The target is a polymer-forming cytoskeletal protein from Nitrososphaerota.

Target sequence: MKIVDGKRMGSVTVFEDTIMLAEVVGDVILNSGHLELKGKVLGNLFVRKGTCRMLGIIRGNLENEKGDVEVFGTVHGKVITKSGYTYVNPGSKVGSIEHAVPVKREEKEKEAVST

Starting nanobody, numbered sequentially along the chain: EVQLVESGGGVVQPGGSLRLSCAASGFTLSNFFMYWYRQAAGIERELIASIYRGGNIYYVDSVKGRFTISRDNSENTMYLQMNSLRAEDTGLYYCAKRPPRVTTYYYLPVEGFLVWGQGTLVTVSS

Predicted structure:
């Protein structure tokens, strides 16, 4: 597990399992691996592939292209799911949640009992 | 109803192995983010492994290389194969399920952050 801390000027791209404690003045791009994002991102988080536990703060948007994403922390902007699967914890603070493509209501839990 | 039932816990010597099972009912296990947590006495539950809806797998460093998470979709069951067990692995092991995915036209279920099983006890002692 790689650890990234301190202050990072410019965007950071992640290719391997990483704990991100850093303040990033830029965007974070997850291309592969597992990201534990505990720090602060002043730009956006782009999840192209892999897994992400978002525990920190994103000033911009979180955009999930094709990852498995869990949001526990704060996203000031939008949480956008294009493909893949995004869970937003009820206690999280997010600006808004949307899909880039309209999603029909039948994506509710299939096993949920109707009554 | 949604239920998770863990089994396979027991007493084992250091260096031994156990295979835990998490039988799911009331939902299709592969459609959800699924987890194994453990809890030692007097300590908060800790995540140890995840198997995601997309098929990705994650392990915390303390179990990586020793534990293997898997699922058998035909049996609607998740497993944790635990090898090279140590005294610090002693605890109550829980499987857990994430609530449904949130969408723009969707309300959050009232069942909270995670749905838990009752746990299975693993004791590693000589």

Every structure and binding outcome here is a computed prediction, with nothing measured in an experiment.

## Design 1: P100->R

Q: With P100->R, is the binder predicted to hold the target more firmly?

A: Yes, more firmly, and this becomes the parent sequence. In the binder's CDR3 loop, P100 rests against target E109. Arginine only grazes target E106, E109 and E111, and the binder shifts position. Its positive charge may suit this acidic stretch.

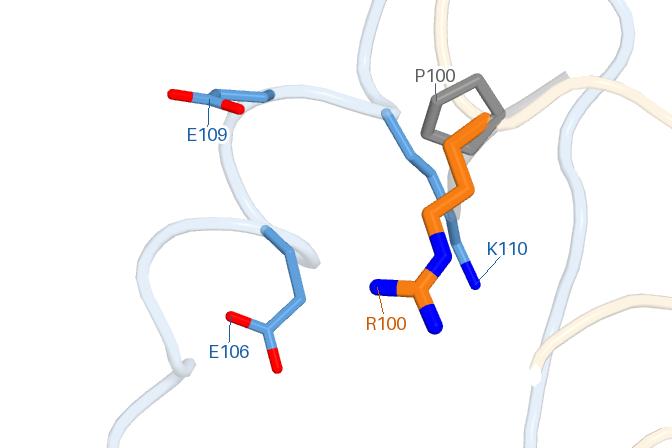
P100->R, with the old side chain gray, the new one orange, and target E106, E109 and K110 blue. These views use one predicted model apiece and draw its polar contacts as dashes; the text goes by what most predictions agree on, which may be fewer bonds.

## Design 2: N56->Q

Q: In predicted binding, is N56->Q an improvement or a regression over the parent sequence?

A: A large regression. In CDR2, N56 touches target T51 and hydrogen bonds to target D68 and the G50 backbone. With glutamine, the binder has no reliable placement. The amide remains, so the extra length probably spoils the fit.

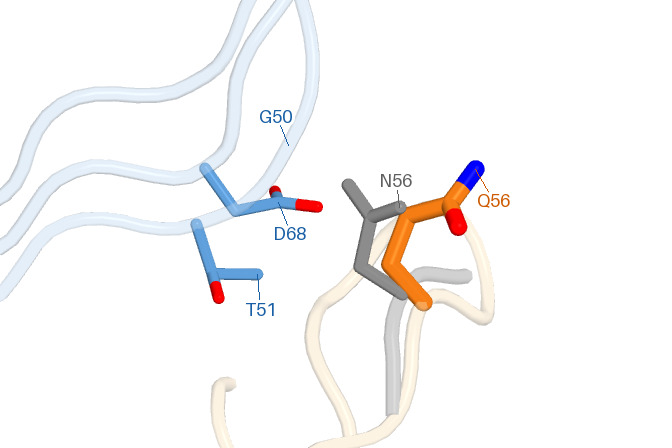
N56->Q laid onto the parent's pose, near target G50, T51 and D68.

## Design 3: F33->H

Q: Predicted gain, loss or no change from F33->H?

A: A large loss. F33 in CDR1 lies against target D68, E70, Y85 and Y87, and histidine leaves the docking uncertain. A smaller, more polar ring may cover this patch poorly.

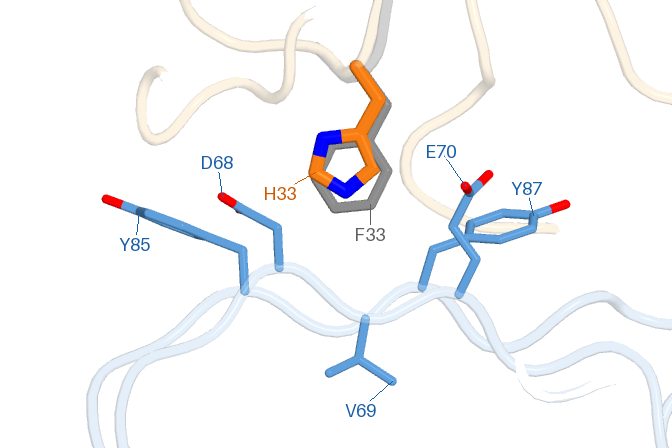
F33->H laid onto the parent's pose, beside target D68, V69, E70, Y85 and Y87.

## Design 4: Y52->L

Q: What does Y52->L do to computed binding strength?

A: It decreases sharply. Y52 in CDR2 contacts target T51, D68 and E70, hydrogen bonding to the last. Leucine gives no convincing complex. It lacks both the flat ring and the hydroxyl, so this design cannot separate their roles.

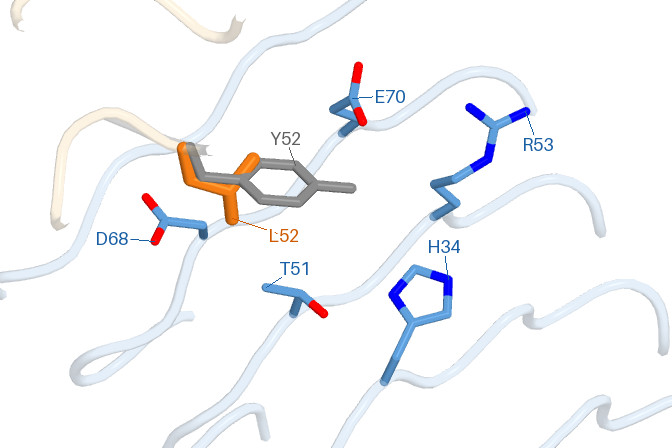
Y52->L laid onto the parent's pose, among target H34, T51, R53, D68 and E70.

## Design 5: R98->N

Q: Should we expect R98->N to keep, gain or lose binding?

A: It is likely to lose binding. R98 in CDR3 forms a salt bridge with target E70 and leans on target F72 and Y87, despite the like charge of target R53 nearby. Asparagine keeps only the Y87 contact, suggesting that reach and charge matter. The binder also moves, and its N56 and D61 lose hydrogen bonds to the target backbone.

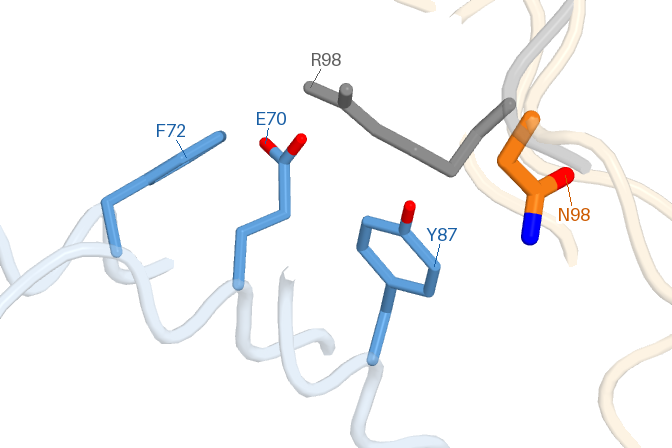
R98->N, with target E70, F72 and Y87.

## Design 6: R98->D

Q: If the binder carries R98->D, does its modelled binding get stronger?

A: No, it weakens greatly, and no dependable pose emerges. Aspartate gives up arginine's reach toward target F72 and Y87, and would presumably repel target E70, the former salt bridge partner.

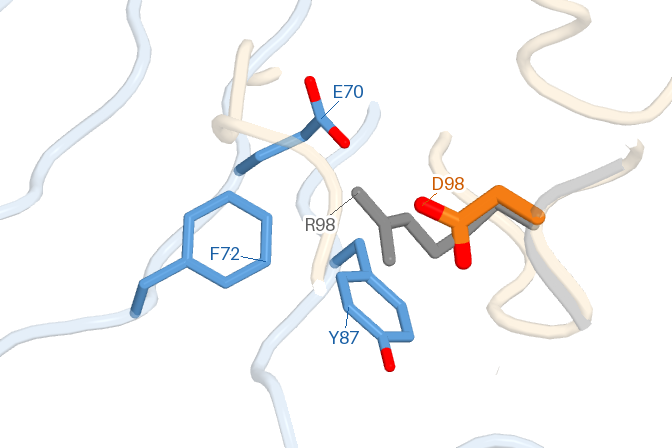
R98->D laid onto the parent's pose, near target E70, F72 and Y87.

## Design 7: R53->Q

Q: With R53->Q, would we expect the binder to grip more firmly?

A: No, far less firmly. The binder's R53, in CDR2, lies against target Y85, and glutamine leaves the binding mode unresolved. Arginine's flat, charged tip often pairs well with aromatic rings, which may be what is lost.

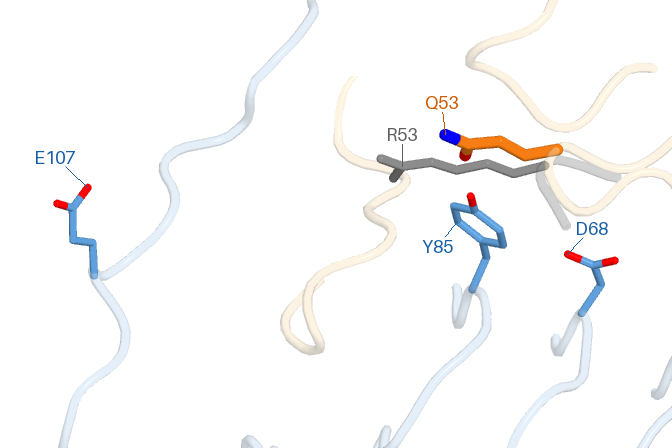
Binder R53->Q, with target D68, Y85 and E107.

## Design 8: Y35->E

Q: Does Y35->E improve on the parent sequence's predicted binding, or set it back?

A: It is a large setback. Y35 in CDR1 touches target E70 and hydrogen bonds to it. With glutamate, the binder cannot be placed with confidence, plausibly because a hydrogen bond donor gives way to a repelling charge.

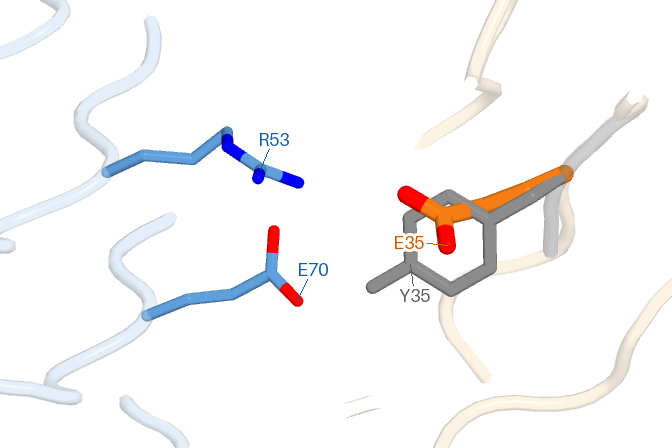
Y35->E laid onto the parent's pose, beside target R53 and E70.

## Design 9: G55->V

Q: Gain, loss or no change in computed binding from G55->V?

A: A large loss. G55 in CDR2 only brushes target D68, yet valine yields no trustworthy complex. The contacts do not explain this, though the loop may need a backbone shape that glycine allows and branched valine resists.

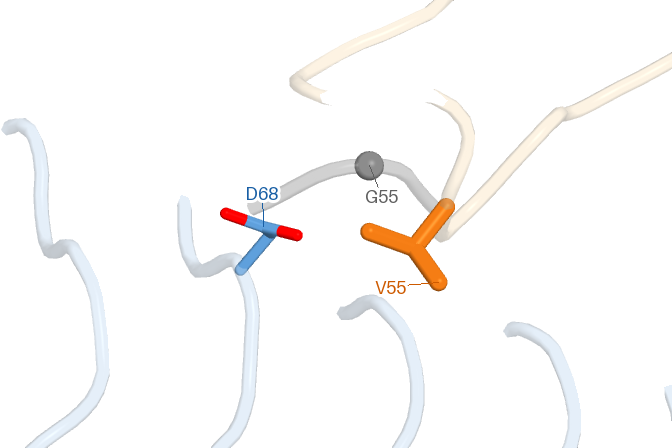
G55->V laid onto the parent's pose, near target D68.

## Design 10: R98->S

Q: How does R98->S affect predicted binding strength?

A: It falls steeply, and the binder's position becomes uncertain. Small, neutral serine probably replaces neither arginine's salt bridge to target E70 nor its packing against target F72 and Y87.

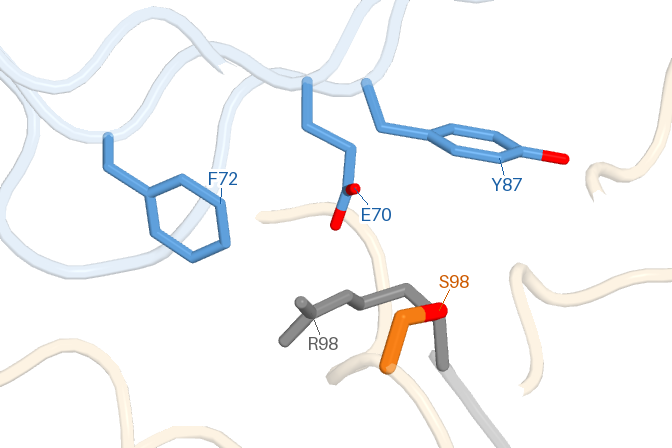
R98->S, with target E70, F72 and Y87.

## Design 11: R98->F

Q: Is the R98->F variant expected to keep, gain or lose binding?

A: It is likely to lose a great deal, with no reliable docking. A ring might seem a good partner for target F72 and Y87, but it cannot form arginine's salt bridge with target E70. Bulk alone appears insufficient.

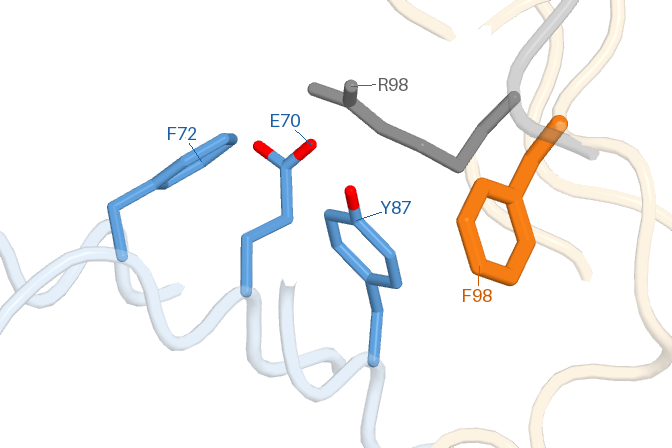
R98->F, with target E70, F72 and Y87.

## Design 12: V110->P

Q: If the binder carries V110->P, does predicted binding strengthen?

A: Yes, greatly, and this becomes the parent sequence, with P100->R retained. V110 in CDR3 has no consistent target contact, whereas proline nestles against target L55 and F72.

The pose changes too. Binder T104 now meets target P90, while binder Y107 touches target G91 and hydrogen bonds to the target's F72 backbone. Binder Y52 gives up its packing and hydrogen bond with target E70, so that bond appears dispensable here. Proline's rigid, nonpolar ring may both cover a hydrophobic patch and hold the loop in a useful shape.

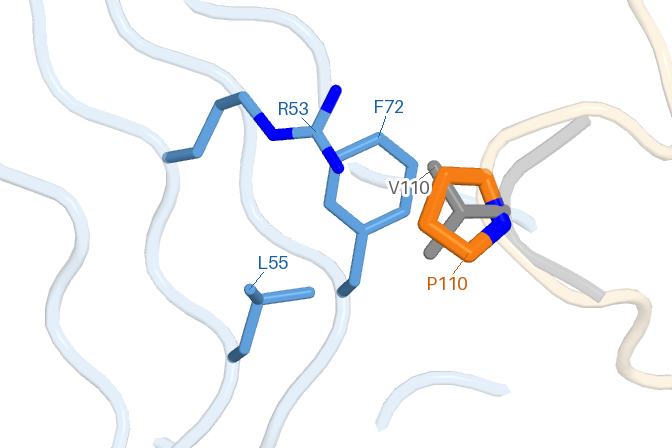
V110->P, with target R53, L55 and F72.

## Design 13: Y107->P

Q: With Y107->P, does the modelled binder hold on more firmly?

A: No, less firmly. Y107 in CDR3 contacts target F72 and G91 and hydrogen bonds to the F72 backbone, while proline makes no lasting contact. Binder T104 also leaves target P90, although binder K97 gains a salt bridge with target E111. Here proline seems to remove a useful side chain and disturb the loop.

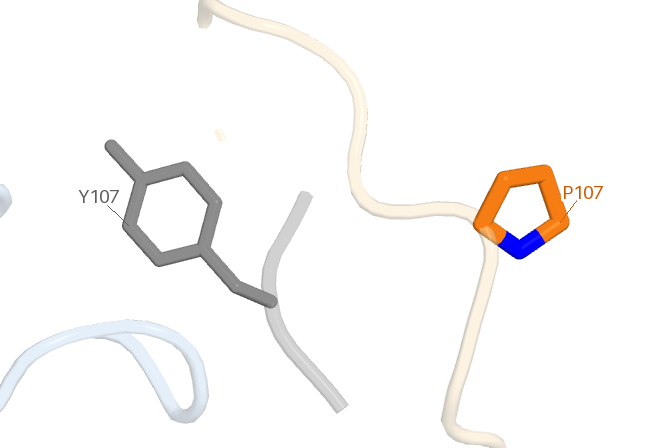
Y107->P, with the parent binder laid onto the new pose.

## Design 14: T104->N

Q: For predicted binding, is T104->N an improvement or a regression?

A: A regression. T104 in CDR3 sits against target P90 and T115, whereas asparagine just skims target V113. Binder Y105 and L108 gain packing, but binder R100 loses a salt bridge with target E111, and binder Y107 loses its hydrogen bond. Threonine's compact, branched shape may seat the loop better.

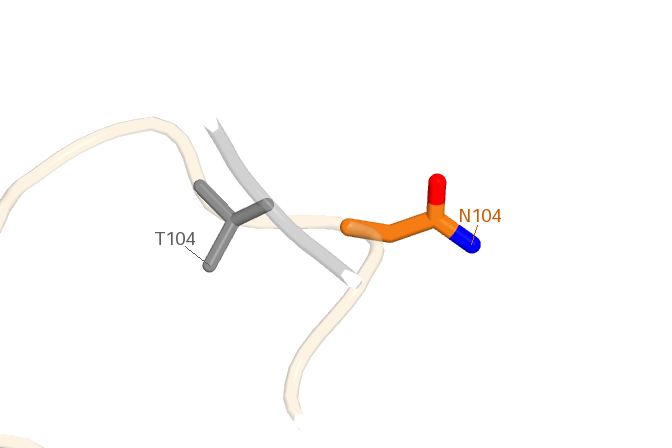
T104->N, with the parent binder laid onto the new pose.

## Design 15: V102->G

Q: Do we expect a gain, a loss or no change from V102->G?

A: A large loss. V102 in CDR3 fits against target P90 and V113, while glycine scarcely reaches target Y87 and P90. The binder's R100 salt bridge, T104 contact with target P90 and Y107 hydrogen bond also disappear. Valine probably provides a hydrophobic anchor that steadies its neighbours.

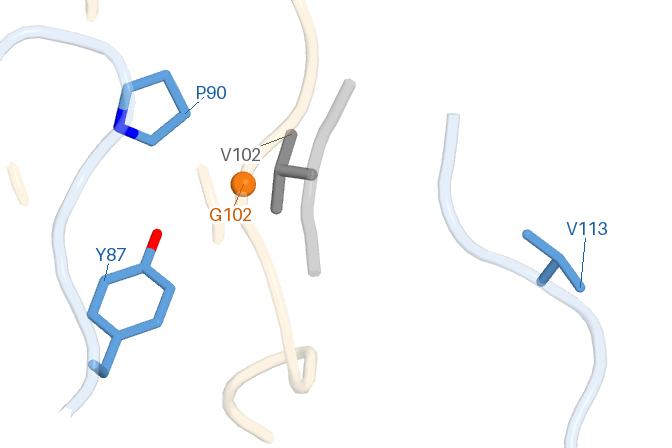
V102->G, with target Y87, P90 and V113.

## Design 16: R98->I

Q: What is the impact of R98->I on modelled binding strength?

A: It drops sharply. Isoleucine keeps the contact with target Y87 but loses target F72 and the E70 salt bridge. As the binder shifts, its Y52 regains target E70, while its F32 and R100 lose target E111. Again, arginine's combination of length and charge appears hard to replace.

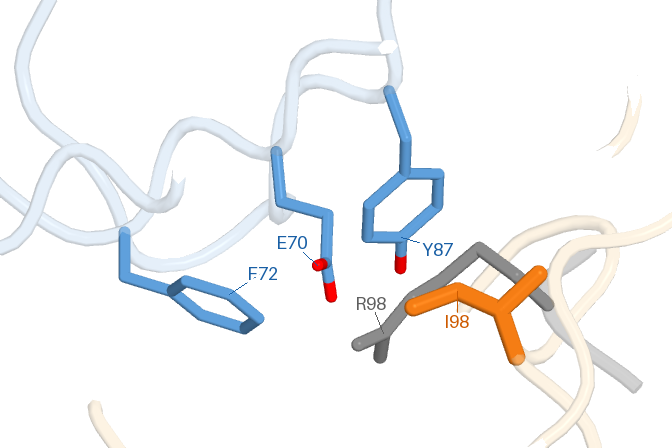
R98->I, with target E70, F72 and Y87.

## Design 17: R101->M

Q: Would you expect R101->M to keep, gain or lose binding?

A: It is likely to lose binding. R101 in CDR3 makes only glancing contact with target E111 and A112, as methionine does with target E109 and E111. Packing is gained and lost elsewhere, with binder F32 and R100 both losing theirs against target E111. The direct contacts explain little, but positive charge may help near these glutamates.

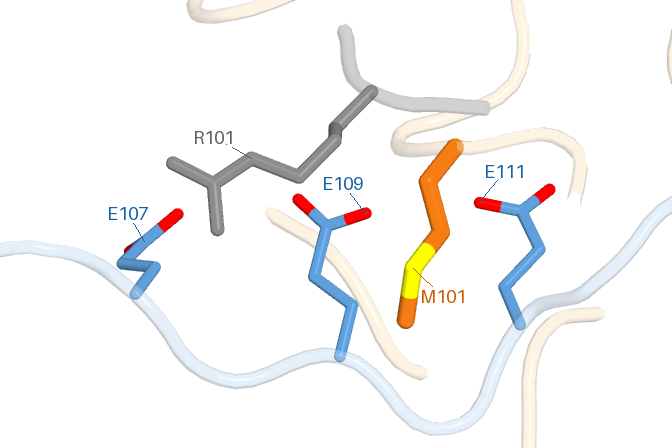
R101->M, with target E107, E109 and E111.

## What the predictions favor

The best design in this series carries P100->R/V110->P. Its predicted binding is far better than the start's, and its interface is modelled with confidence.

Final sequence: EVQLVESGGGVVQPGGSLRLSCAASGFTLSNFFMYWYRQAAGIERELIASIYRGGNIYYVDSVKGRFTISRDNSENTMYLQMNSLRAEDTGLYYCAKRPRRVTTYYYLPPEGFLVWGQGTLVTVSS

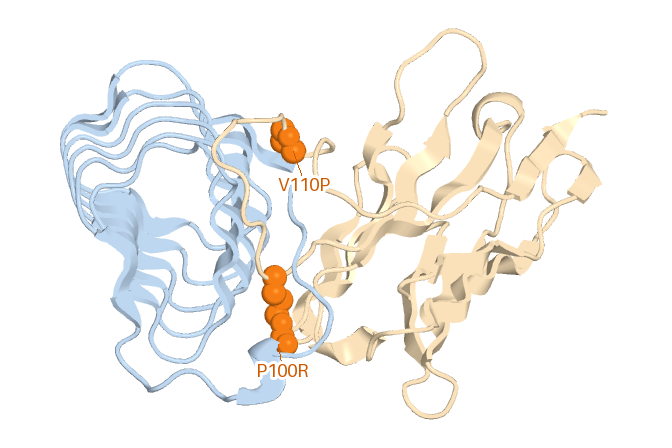
The whole final complex, with the target pale blue, the binder pale orange and the P100->R/V110->P side chains as orange spheres.

The predictions favor a binder that covers the target's D68 and E70 strand and its neighbours. On the binder, that means aromatic F33 and Y52, hydrogen bonding from Y35 and N56, and arginines at 53 and 98, the latter pairing with target E70.

In CDR3, they favor proline at 110 against target L55 and F72, compact branched V102 and T104 against target P90, and tyrosine at 107 reaching the target backbone. Arginines at 100 and 101 appear to suit the target's acidic tail.

They argue against acidic side chains facing target E70, shorter or uncharged replacements for binder R98, extra bulk at binder positions 55 and 56, and trading away the side chains that seat CDR3.